# Fitting a minibinder around a target tyrosine

A tyrosine projected from a target helix in the middle of the binding site, with aromatic and aliphatic side chains of a 74-residue minibinder gathered around it. The target was a mycothiol-dependent maleylpyruvate isomerase metal-binding domain-containing protein from Chloroflexota.

Target sequence: MNMETVVEMIRMDRVEWDLLTGILDDHPHHNLHGSGSPWTSRDVYAHLARWISYSNNDMEACCAGREISPPIENIEEMNSGWHQEDSRMTLAEARQKAHDAFNRRILIIQSIRPDRWNKDLEKIARYDGVGHLSAHRSYINI

Starting binder sequence: MKSKIYWPIDDKEDLKDFLYYLKSRPPFSKKFIKKIENIVNDPDDSLETKLEKAQKVFEEELGIELIFSVEDEE

Predicted structure:
């Protein structure tokens, strides 16, 4: 990816982040996920913190020439495990962890030399940015 | 604002990665994922046809613009 494309990706990430977090902050106690899970803003923030951190670790590993995480065999079990581990986290704590993970994401992306980008790194960066964020925003019904 | 998802797809290995990422970071419903999976796995469709069908599903059901080539974006 060239510098202009990276700058535009970061801009789109920030726009989607602001839109999503705005909705989450406006509806802190409502069920925000319509597919049968009674998630609140706390739950979405905690979930985002986990996946963005997971993505950050894979991007750093890819840049260092290390192996990224193997394909996840049971996604529901991983999500449920994280949800259970994070169950005592307050909304304020989950929100802060999610913002910290997103800010670290931007720093990682900005640190990648133009010649180190490849298709696998681009897929990780793009999906766990606008892709994942916009998916959550699309499923929130107020 | 209409969300745009960018995913570079050149071959069927990229398409497998796309499906994996959709499955790995729900909020997508199982019904939605199955619809996309059926498109991806259709033995009679070319890659180009699969991408067009996937784009239509994303637009119609979620209002998301799915973009498979960033070099051709205007």
């Amino acid at each position: 990816m060239n510098m202009e494309t990276v700058v535009e990706m970061i801009r789109m990430d920030r726009v989607e982040w602001d839109l999503l977090t705005g909705i989450l902050d406006d509806h802190p106690h409502h069920n925000l996920h319509g597919s049968g899970s009674p998630w609140t803003s706390r739950d979405v923030y905690a979930h985002l913190a986990r996946w963005i951190s997971y993505s950050n670790n894979d991007m750093e590993a890819c840049c260092a020439g290390r192996e990224i995480s193997p394909p996840i065999e049971n996604i529901e079990e991983m999500n449920s495990g994280w949800h259970q581990e994070d169950s005592r986290m307050t909304l304020a704590e989950a929100r802060q962890k999610a913002h910290d993970a997103f800010n670290r994401r931007i720093l990682i992306i900005q640190s990648i030399r133009p010649d180190r980008w490849n298709k696998d790194l681009e897929k990780i960066a793009r999906y766990d940015g606008v892709g994942h964020l916009s998916a959550h925003r699309s499923y929130i019904n107020i | 604002m209409k969300s745009k998802i960018y995913w570079p797809i050149d071959d069927k290995e990229d398409l497998k990665d796309f499906l994996y990422y959709l499955k790995s970071r729900p909020p997508f419903s199982k019904k939605f994922i199955k619809k996309i999976e059926n498109i991806v796995n259709d033995p009679d469709d070319s890659l180009e046809t699969k991408l067009e069908k996937a784009q239509k599903v994303f637009e119609e059901e979620l209002g998301i613009e799915l973009i498979f080539s960033v070099e051709d974006e205007e």

All structures and binding outcomes here were computed, not measured in the lab.

That tyrosine was the target's Tyr127. The binder's first strand and first helix lay against it and the nearby basic target residues Lys119, Lys123 and Arg126, while the loop after the binder helix reached target Ala135 and Tyr139. Each trial applied one or two edits to the incumbent, the best binder so far, and was compared with it.

## The margins and the central patch

Trial 1 scored the F32A and V70T variant, and the predicted verdict was detrimental. Binder Phe32 had only grazed target Tyr139, and alanine kept no steady contact. Binder Thr70, like the valine, merely brushed target Glu122 and Arg126. Such faint contacts explained little, though removing the phenyl ring may have weakened the binder's own packing.

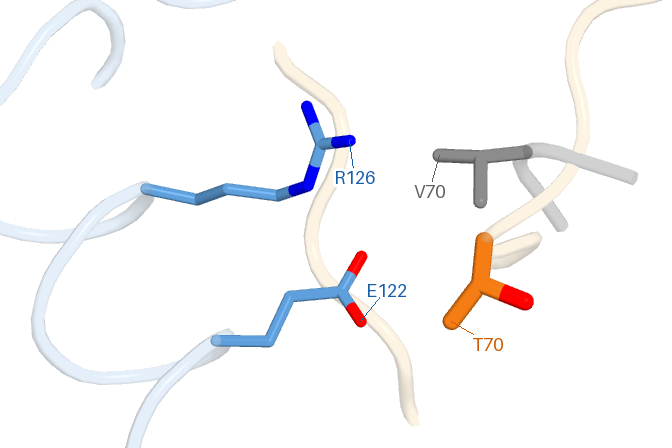
V70T is shown with the old side chain in gray, the new one in orange, and target Glu122 and Arg126 in blue. Each close-up shows one of several predicted models, with close polar atoms joined by dashes; the discussion ignores those that don't recur across predictions.

In trial 2, predicted binding after S3Y and D14F was far worse than the incumbent's. Binder Ser3 had hydrogen-bonded to target Glu16 and Arg137, and binder Asp14 had formed salt bridges with target Lys119 and Lys123. The variant could not be placed reliably on the target. Bulky rings probably suited these charged surroundings poorly, but either edit could have been responsible.

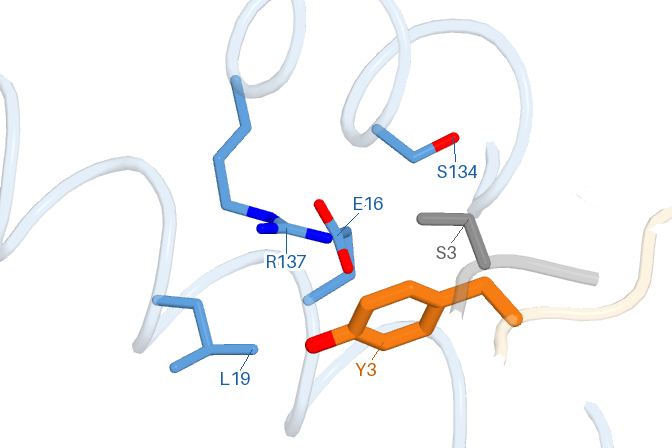
S3Y is shown with target Glu16, Leu19, Ser134 and Arg137.

Trial 3's edits, I5W and Y21F, were predicted to make a tighter binder. Binder Trp5 rested against target Gly131, as the isoleucine had. Binder Phe21 kept the contact with target Tyr127 but not the one with Ile124. Glycine leaves an open patch on a helix, which a broad ring may cover well, though losing the hydroxyl at binder position 21 could also have helped. Both edits were carried forward.

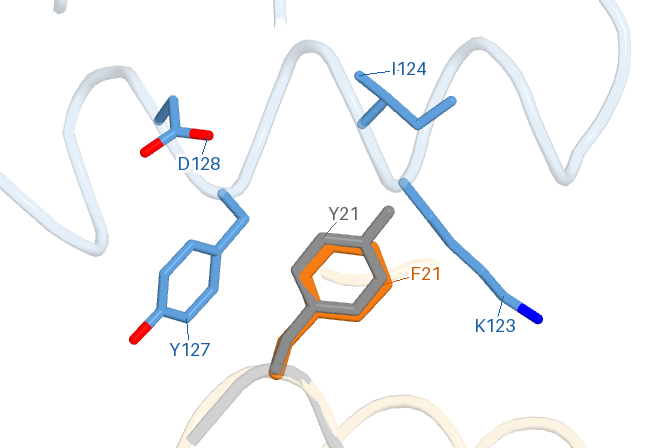
Y21F is shown with target Lys123, Ile124, Tyr127 and Asp128.

## The binder's loops and strands

Trial 4's variant, S29T, showed essentially no change in computed affinity. The backbone of binder Ser29 had hydrogen-bonded to target Tyr139, whereas threonine, with its extra methyl group, leaned against target Ser35 and Tyr139. The new packing may have roughly repaid the lost bond. The incumbent kept its serine.

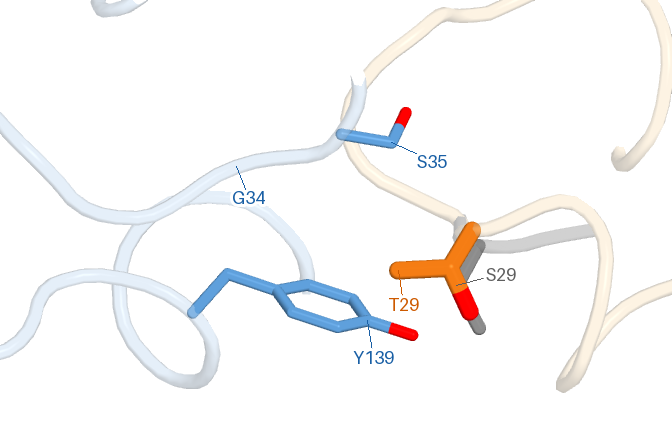
S29T is shown with target Gly34, Ser35 and Tyr139.

In trial 5, P8W with S24E was modelled as strongly unfavorable for binding. Pro8, in the binder's first strand, had nestled against target Lys119, Glu122 and Lys123, while binder Ser24 had touched target Ile75. No trustworthy arrangement of the complex emerged. An oversized ring in the proline's place or a charge beside a hydrophobic residue could each have accounted for this.

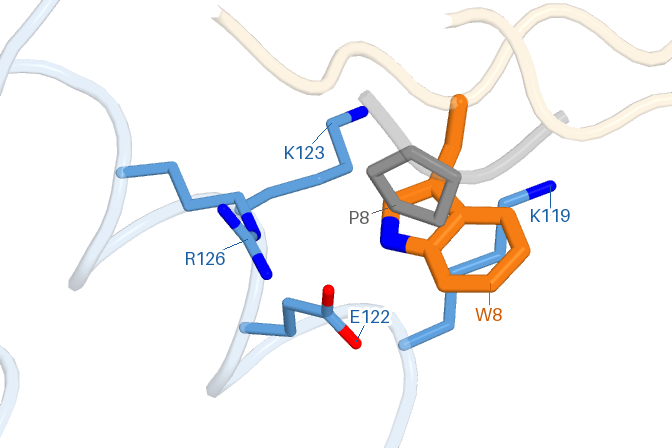
P8W is shown with target Lys119, Glu122, Lys123 and Arg126.

Trial 6 scored S3R with K23R, and the pair was predicted to be highly detrimental. Binder Arg3 gave up the serine's hydrogen bonds to target Glu16 and Arg137 for bonds to target Ser138 and the backbone of Ser134. It also brought a positive charge close to target Arg137. That repulsion was a plausible cause, since binder position 23 only skimmed target Ile75 before and after, but the edits were not separated.

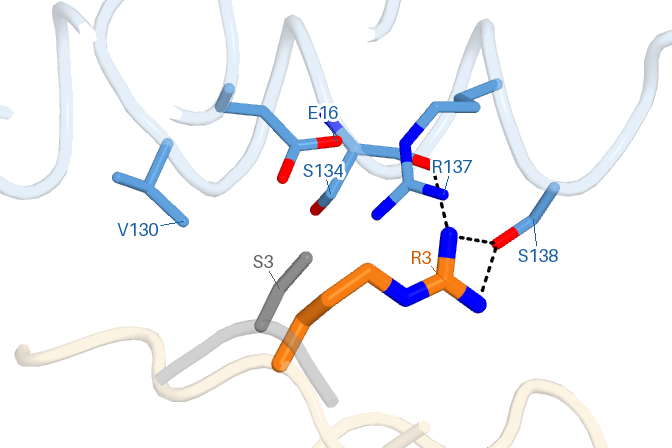
S3R is shown with target Glu16, Ser134, Arg137 and Ser138.

In trial 7, modelled binding after P8S alone was far worse than the incumbent's. Binder Ser8 scarcely reached target Glu122 and lost the proline's packing against the target lysines. The damage spread: binder Tyr6 no longer packed against target Arg126, nor binder Trp7 and Asp14 against target Lys123. Proline's ring restricts the backbone, so it may have been positioning its neighbors as well as making contact itself.

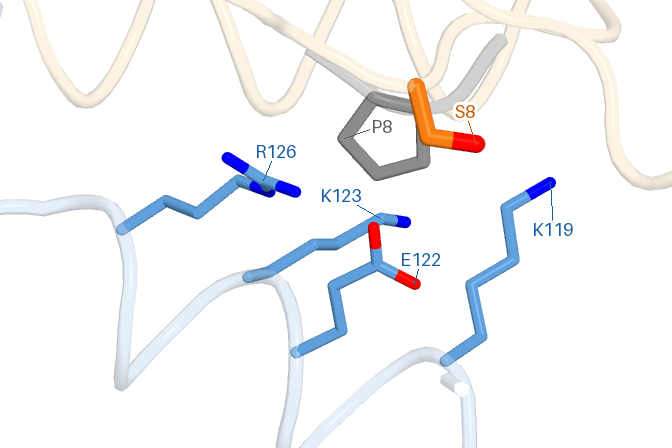
P8S is shown with target Lys119, Glu122, Lys123 and Arg126.

Trial 8's edit, S69H, was predicted to make the binder neither tighter nor looser. Ser69, on the binder's second strand, had hardly met target Glu122, and histidine reached far enough to hydrogen-bond with it. A bond at the rim competes with water, which may be why it added little. The edit was not kept.

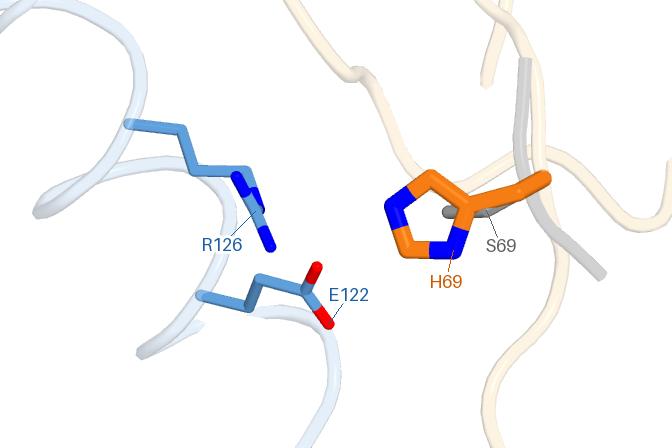
S69H is shown with target Glu122 and Arg126.

## The strand facing target Arg126

Trial 9's variant, Y6E, showed a gain in predicted affinity. Binder Tyr6 had lain against target Met12 and Arg126, and glutamate instead formed a salt bridge with that arginine. Elsewhere, the backbone of binder Met1 gained a hydrogen bond to target Arg137, while binder Tyr20 lost its bond to the backbone of target Ile72. Pairing the arginine's charge appeared to be worth more than covering it with a ring. This variant became the incumbent.

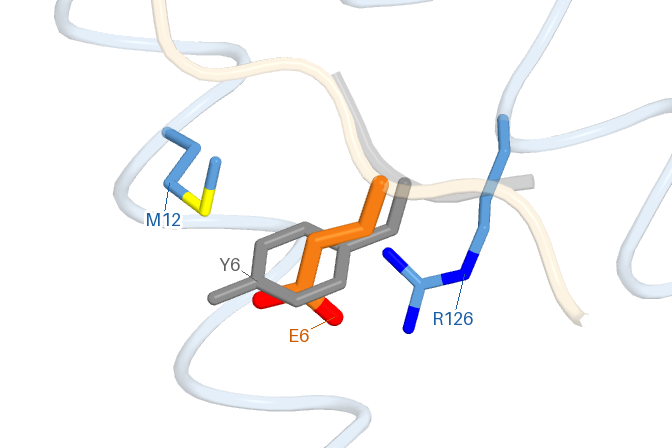
Y6E is shown with target Met12 and Arg126.

In trial 10, P8Y was computed to be strongly unfavorable against the target. Binder Tyr8 kept contact with target Glu122 but not Lys123, and binder Asp14 stopped packing against target Lys119. A large side chain had now fared badly where a small one also had, which suggested that proline's shape mattered more than its size.

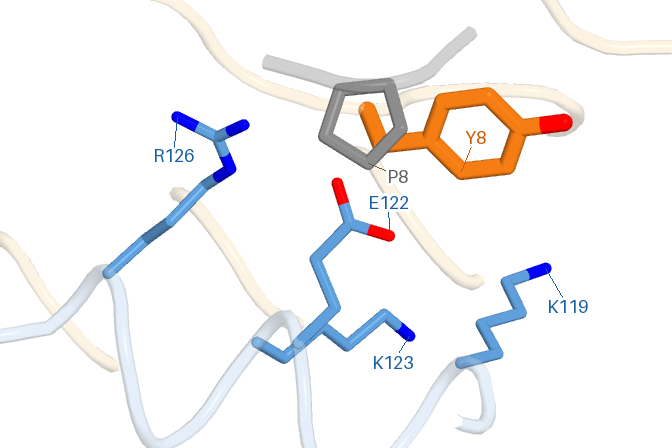
P8Y is shown with target Lys119, Glu122, Lys123 and Arg126.

Trial 11 scored the E6W variant, with a predicted verdict of severely detrimental. Binder Trp6 lay against target Arg126 but could not form a salt bridge, and binder Arg25 lost its own bridge to target Asp58. Several contacts from the earlier Tyr6 design returned without making up the difference. This single edit strengthened the case for a negative charge at binder position 6.

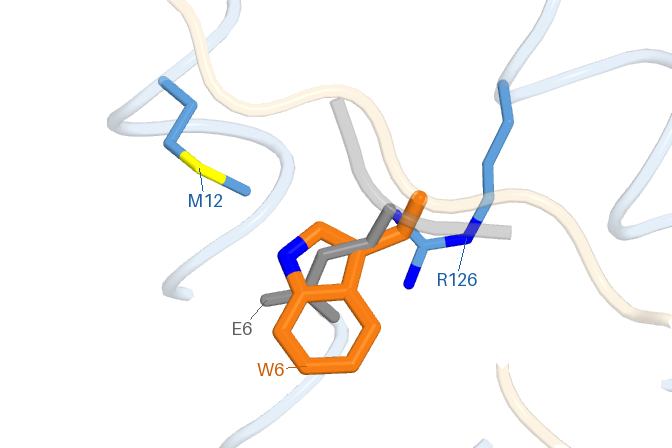
E6W is shown with target Met12 and Arg126.

In trial 12, expected binding after P8I and I64L fell far below the incumbent's. Binder Ile8 touched target Glu122 but lost Lys123, and binder Leu64 only grazed target Ser134, where the isoleucine had packed. The binder shifted, and its Trp5 lost contact with target Tyr127 and a hydrogen bond to the backbone of target Arg126. Losing proline was a likely contributor, although I64L's share remained unknown.

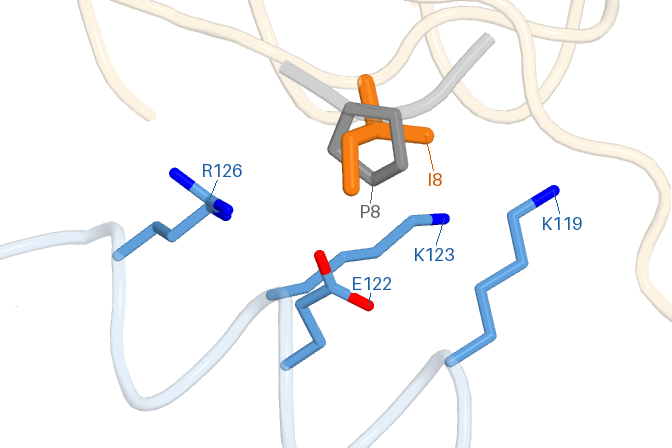
P8I is shown with target Lys119, Glu122, Lys123 and Arg126.

## The target helix from Gly131 to Tyr139

Trial 13's variant, S3F with E6Q, showed a large loss in modelled affinity. Binder Phe3 pressed against target Glu16, Leu19 and Arg137 but had no hydroxyl to make the serine's hydrogen bonds. Binder Gln6 still hydrogen-bonded to target Arg126, but as a neutral amide it formed no salt bridge. Each edit weakened a polar match with charged target residues, so both may have contributed.

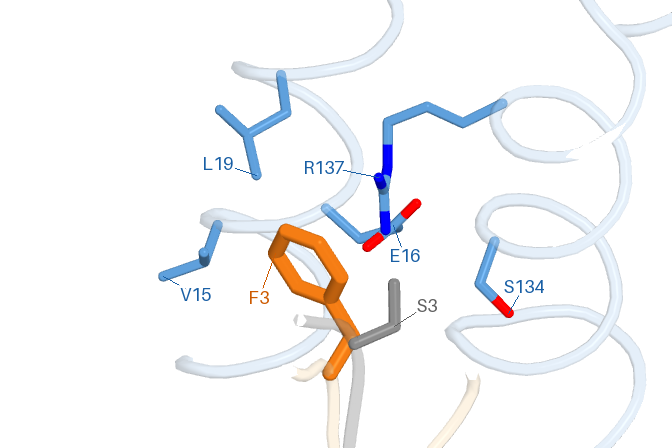
S3F is shown with target Val15, Glu16, Leu19, Ser134 and Arg137.

In trial 14, L62F was predicted to be very unfavorable. Binder Leu62 had fitted against target Ser138 and Tyr139. Phenylalanine kept the backbone hydrogen bond to target Ser138 and packed against target Ala135 and Tyr139, but the binder moved. Binder Met1 and Ser3 lost their hydrogen bonds to target Arg137, and binder Trp5 left target Tyr127. The larger, stiffer side chain apparently fitted only at the expense of other contacts.

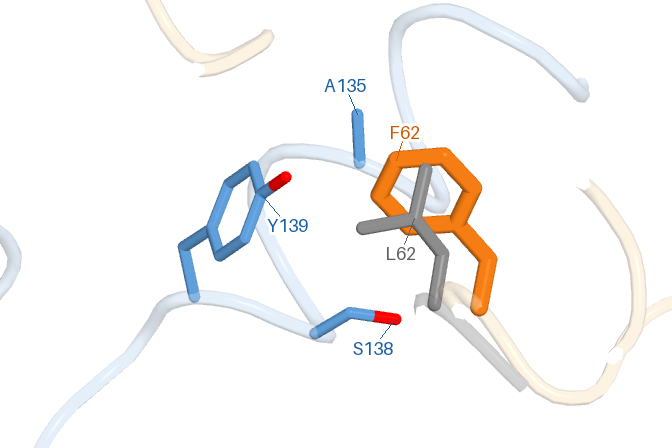
L62F is shown with target Ala135, Ser138 and Tyr139.

Trial 15 scored W5F with F32L, and the computed verdict was beneficial. Binder Phe5 stayed against target Tyr127 and Gly131, giving up the tryptophan's contact with target Val130 and its hydrogen bond to the backbone of target Arg126. Binder Leu32, like its predecessor, only brushed target Tyr139. Meanwhile binder Phe28 reached target Gly131, and binder Glu6 added packing against target Arg126. Smaller hydrophobic side chains may have let these residues settle closer, though neither edit was tested alone. Both passed into the incumbent.

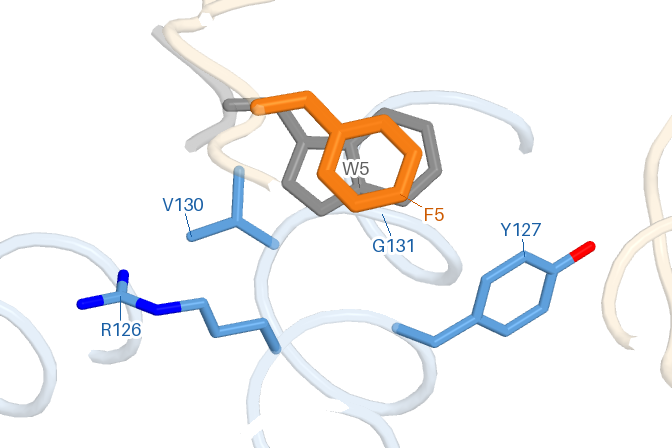
W5F is shown with target Arg126, Tyr127, Val130 and Gly131.

## Packing on either side of target Tyr127

In trial 16, predicted binding after Y20E and F28G was much worse than the incumbent's. Binder Tyr20 had rested on target Pro71, and binder Phe28 had covered target Tyr127, Gly131 and Ala135. The variant had no dependable placement on the target. Both edits stripped a ring from a largely nonpolar contact, and glycine may also have slackened the loop.

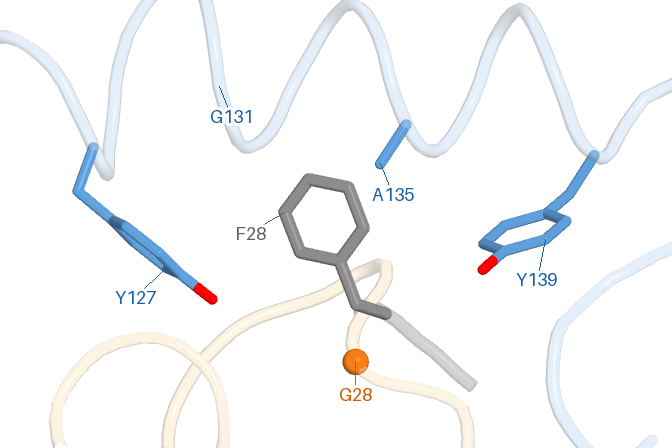
F28G is shown with target Tyr127, Gly131, Ala135 and Tyr139, with the variant laid onto the earlier design's pose.

Trial 17's edits, P8K and L22S, were predicted to make a far looser binder. Binder Pro8 had sat against target Lys119, Glu122 and Lys123, and binder Leu22 against target Tyr127. The new complex was too uncertain to read contacts from. Plausible causes included the missing proline, a positive charge beside the target lysines, and lost hydrophobic cover for the target tyrosine.

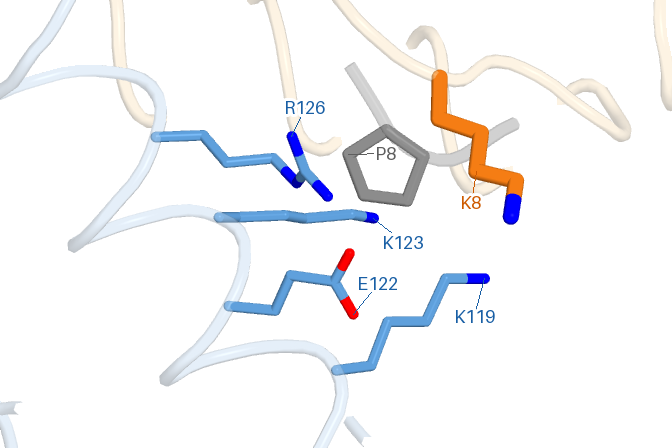
P8K is shown with target Lys119, Glu122, Lys123 and Arg126.

Trial 18's variant, F28N with S29P, showed a large loss in computed affinity. Binder Asn28 hardly reached target Ala135 and abandoned target Tyr127 and Gly131. Binder Pro29 touched target Tyr139 but lost the serine's hydrogen bonds to it, consistent with proline having neither a hydroxyl nor a backbone NH. Binder Phe5 also came away from target Tyr127. Either the lost packing or the lost bonds could have dominated.

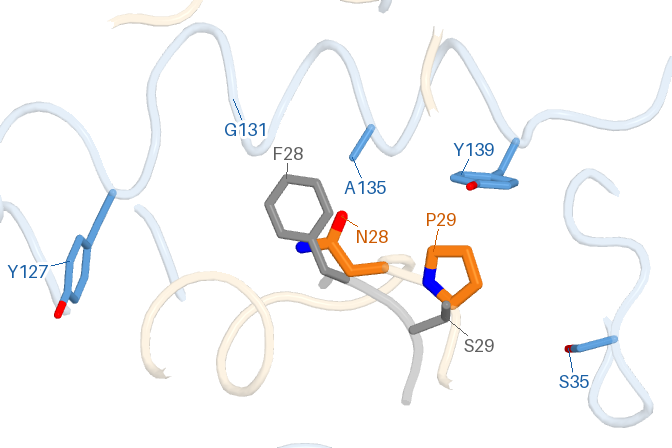
F28N and S29P are shown with target Ser35, Tyr127, Gly131, Ala135 and Tyr139.

In trial 19, P8Y, now made on the incumbent carrying Phe5 and Leu32, was again modelled as strongly unfavorable. This time binder Tyr8 kept target Lys119 and lost Glu122 and Lys123, and binder Asp14 once more stopped packing against target Lys119. In neither background did tyrosine reproduce the proline's compact fit, which probably explained the repeated result.

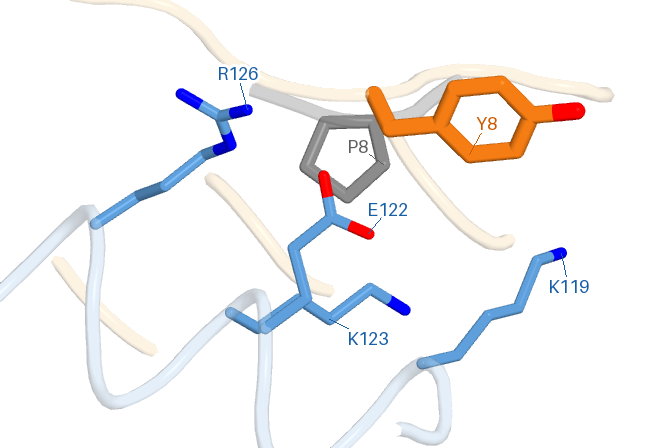
P8Y is shown with target Lys119, Glu122, Lys123 and Arg126.

## The interface as a whole

The best design came from trial 15 and was predicted to bind far better than the start. Its net edits were I5F (by way of tryptophan), Y6E, Y21F and F32L.

Final binder sequence: MKSKFEWPIDDKEDLKDFLYFLKSRPPFSKKLIKKIENIVNDPDDSLETKLEKAQKVFEEELGIELIFSVEDEE

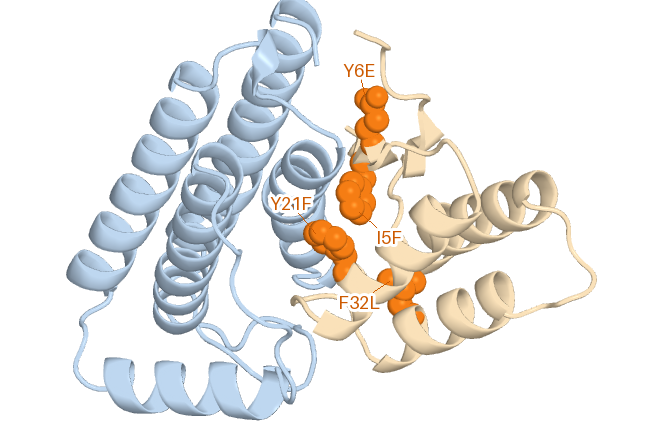
The whole final complex is shown with the target in pale blue, the binder in pale orange, and side chains that differ from the start as orange spheres.

The predictions favored a hydrophobic center flanked by well-matched polar groups. Binder Phe5, Trp7, Phe21, Leu22 and Phe28 surrounded target Tyr127, with the rings at positions 5 and 28 also covering target Gly131, although edits to this cluster always came in pairs. The clearest preferences, each supported by single edits, were glutamate at binder position 6 opposite target Arg126, proline at 8 against target Lys119, Glu122 and Lys123, and leucine over phenylalanine at 62 beside target Tyr139.

The favored design also kept binder Asp10, Asp14 and Asp17 facing the target lysines, binder Arg25 paired with target Asp58 and Asp128, and a small hydrogen-bonding serine at binder position 3 between target Glu16 and Arg137, though none of these was tested in isolation. Modest edits at binder positions 29 and 69 made little difference. The predictions argued against replacing the binder's Pro8, trading its salt bridges for bulky rings, putting a positive charge near target Arg137, or substituting small or polar residues into the hydrophobic cover of target Tyr127.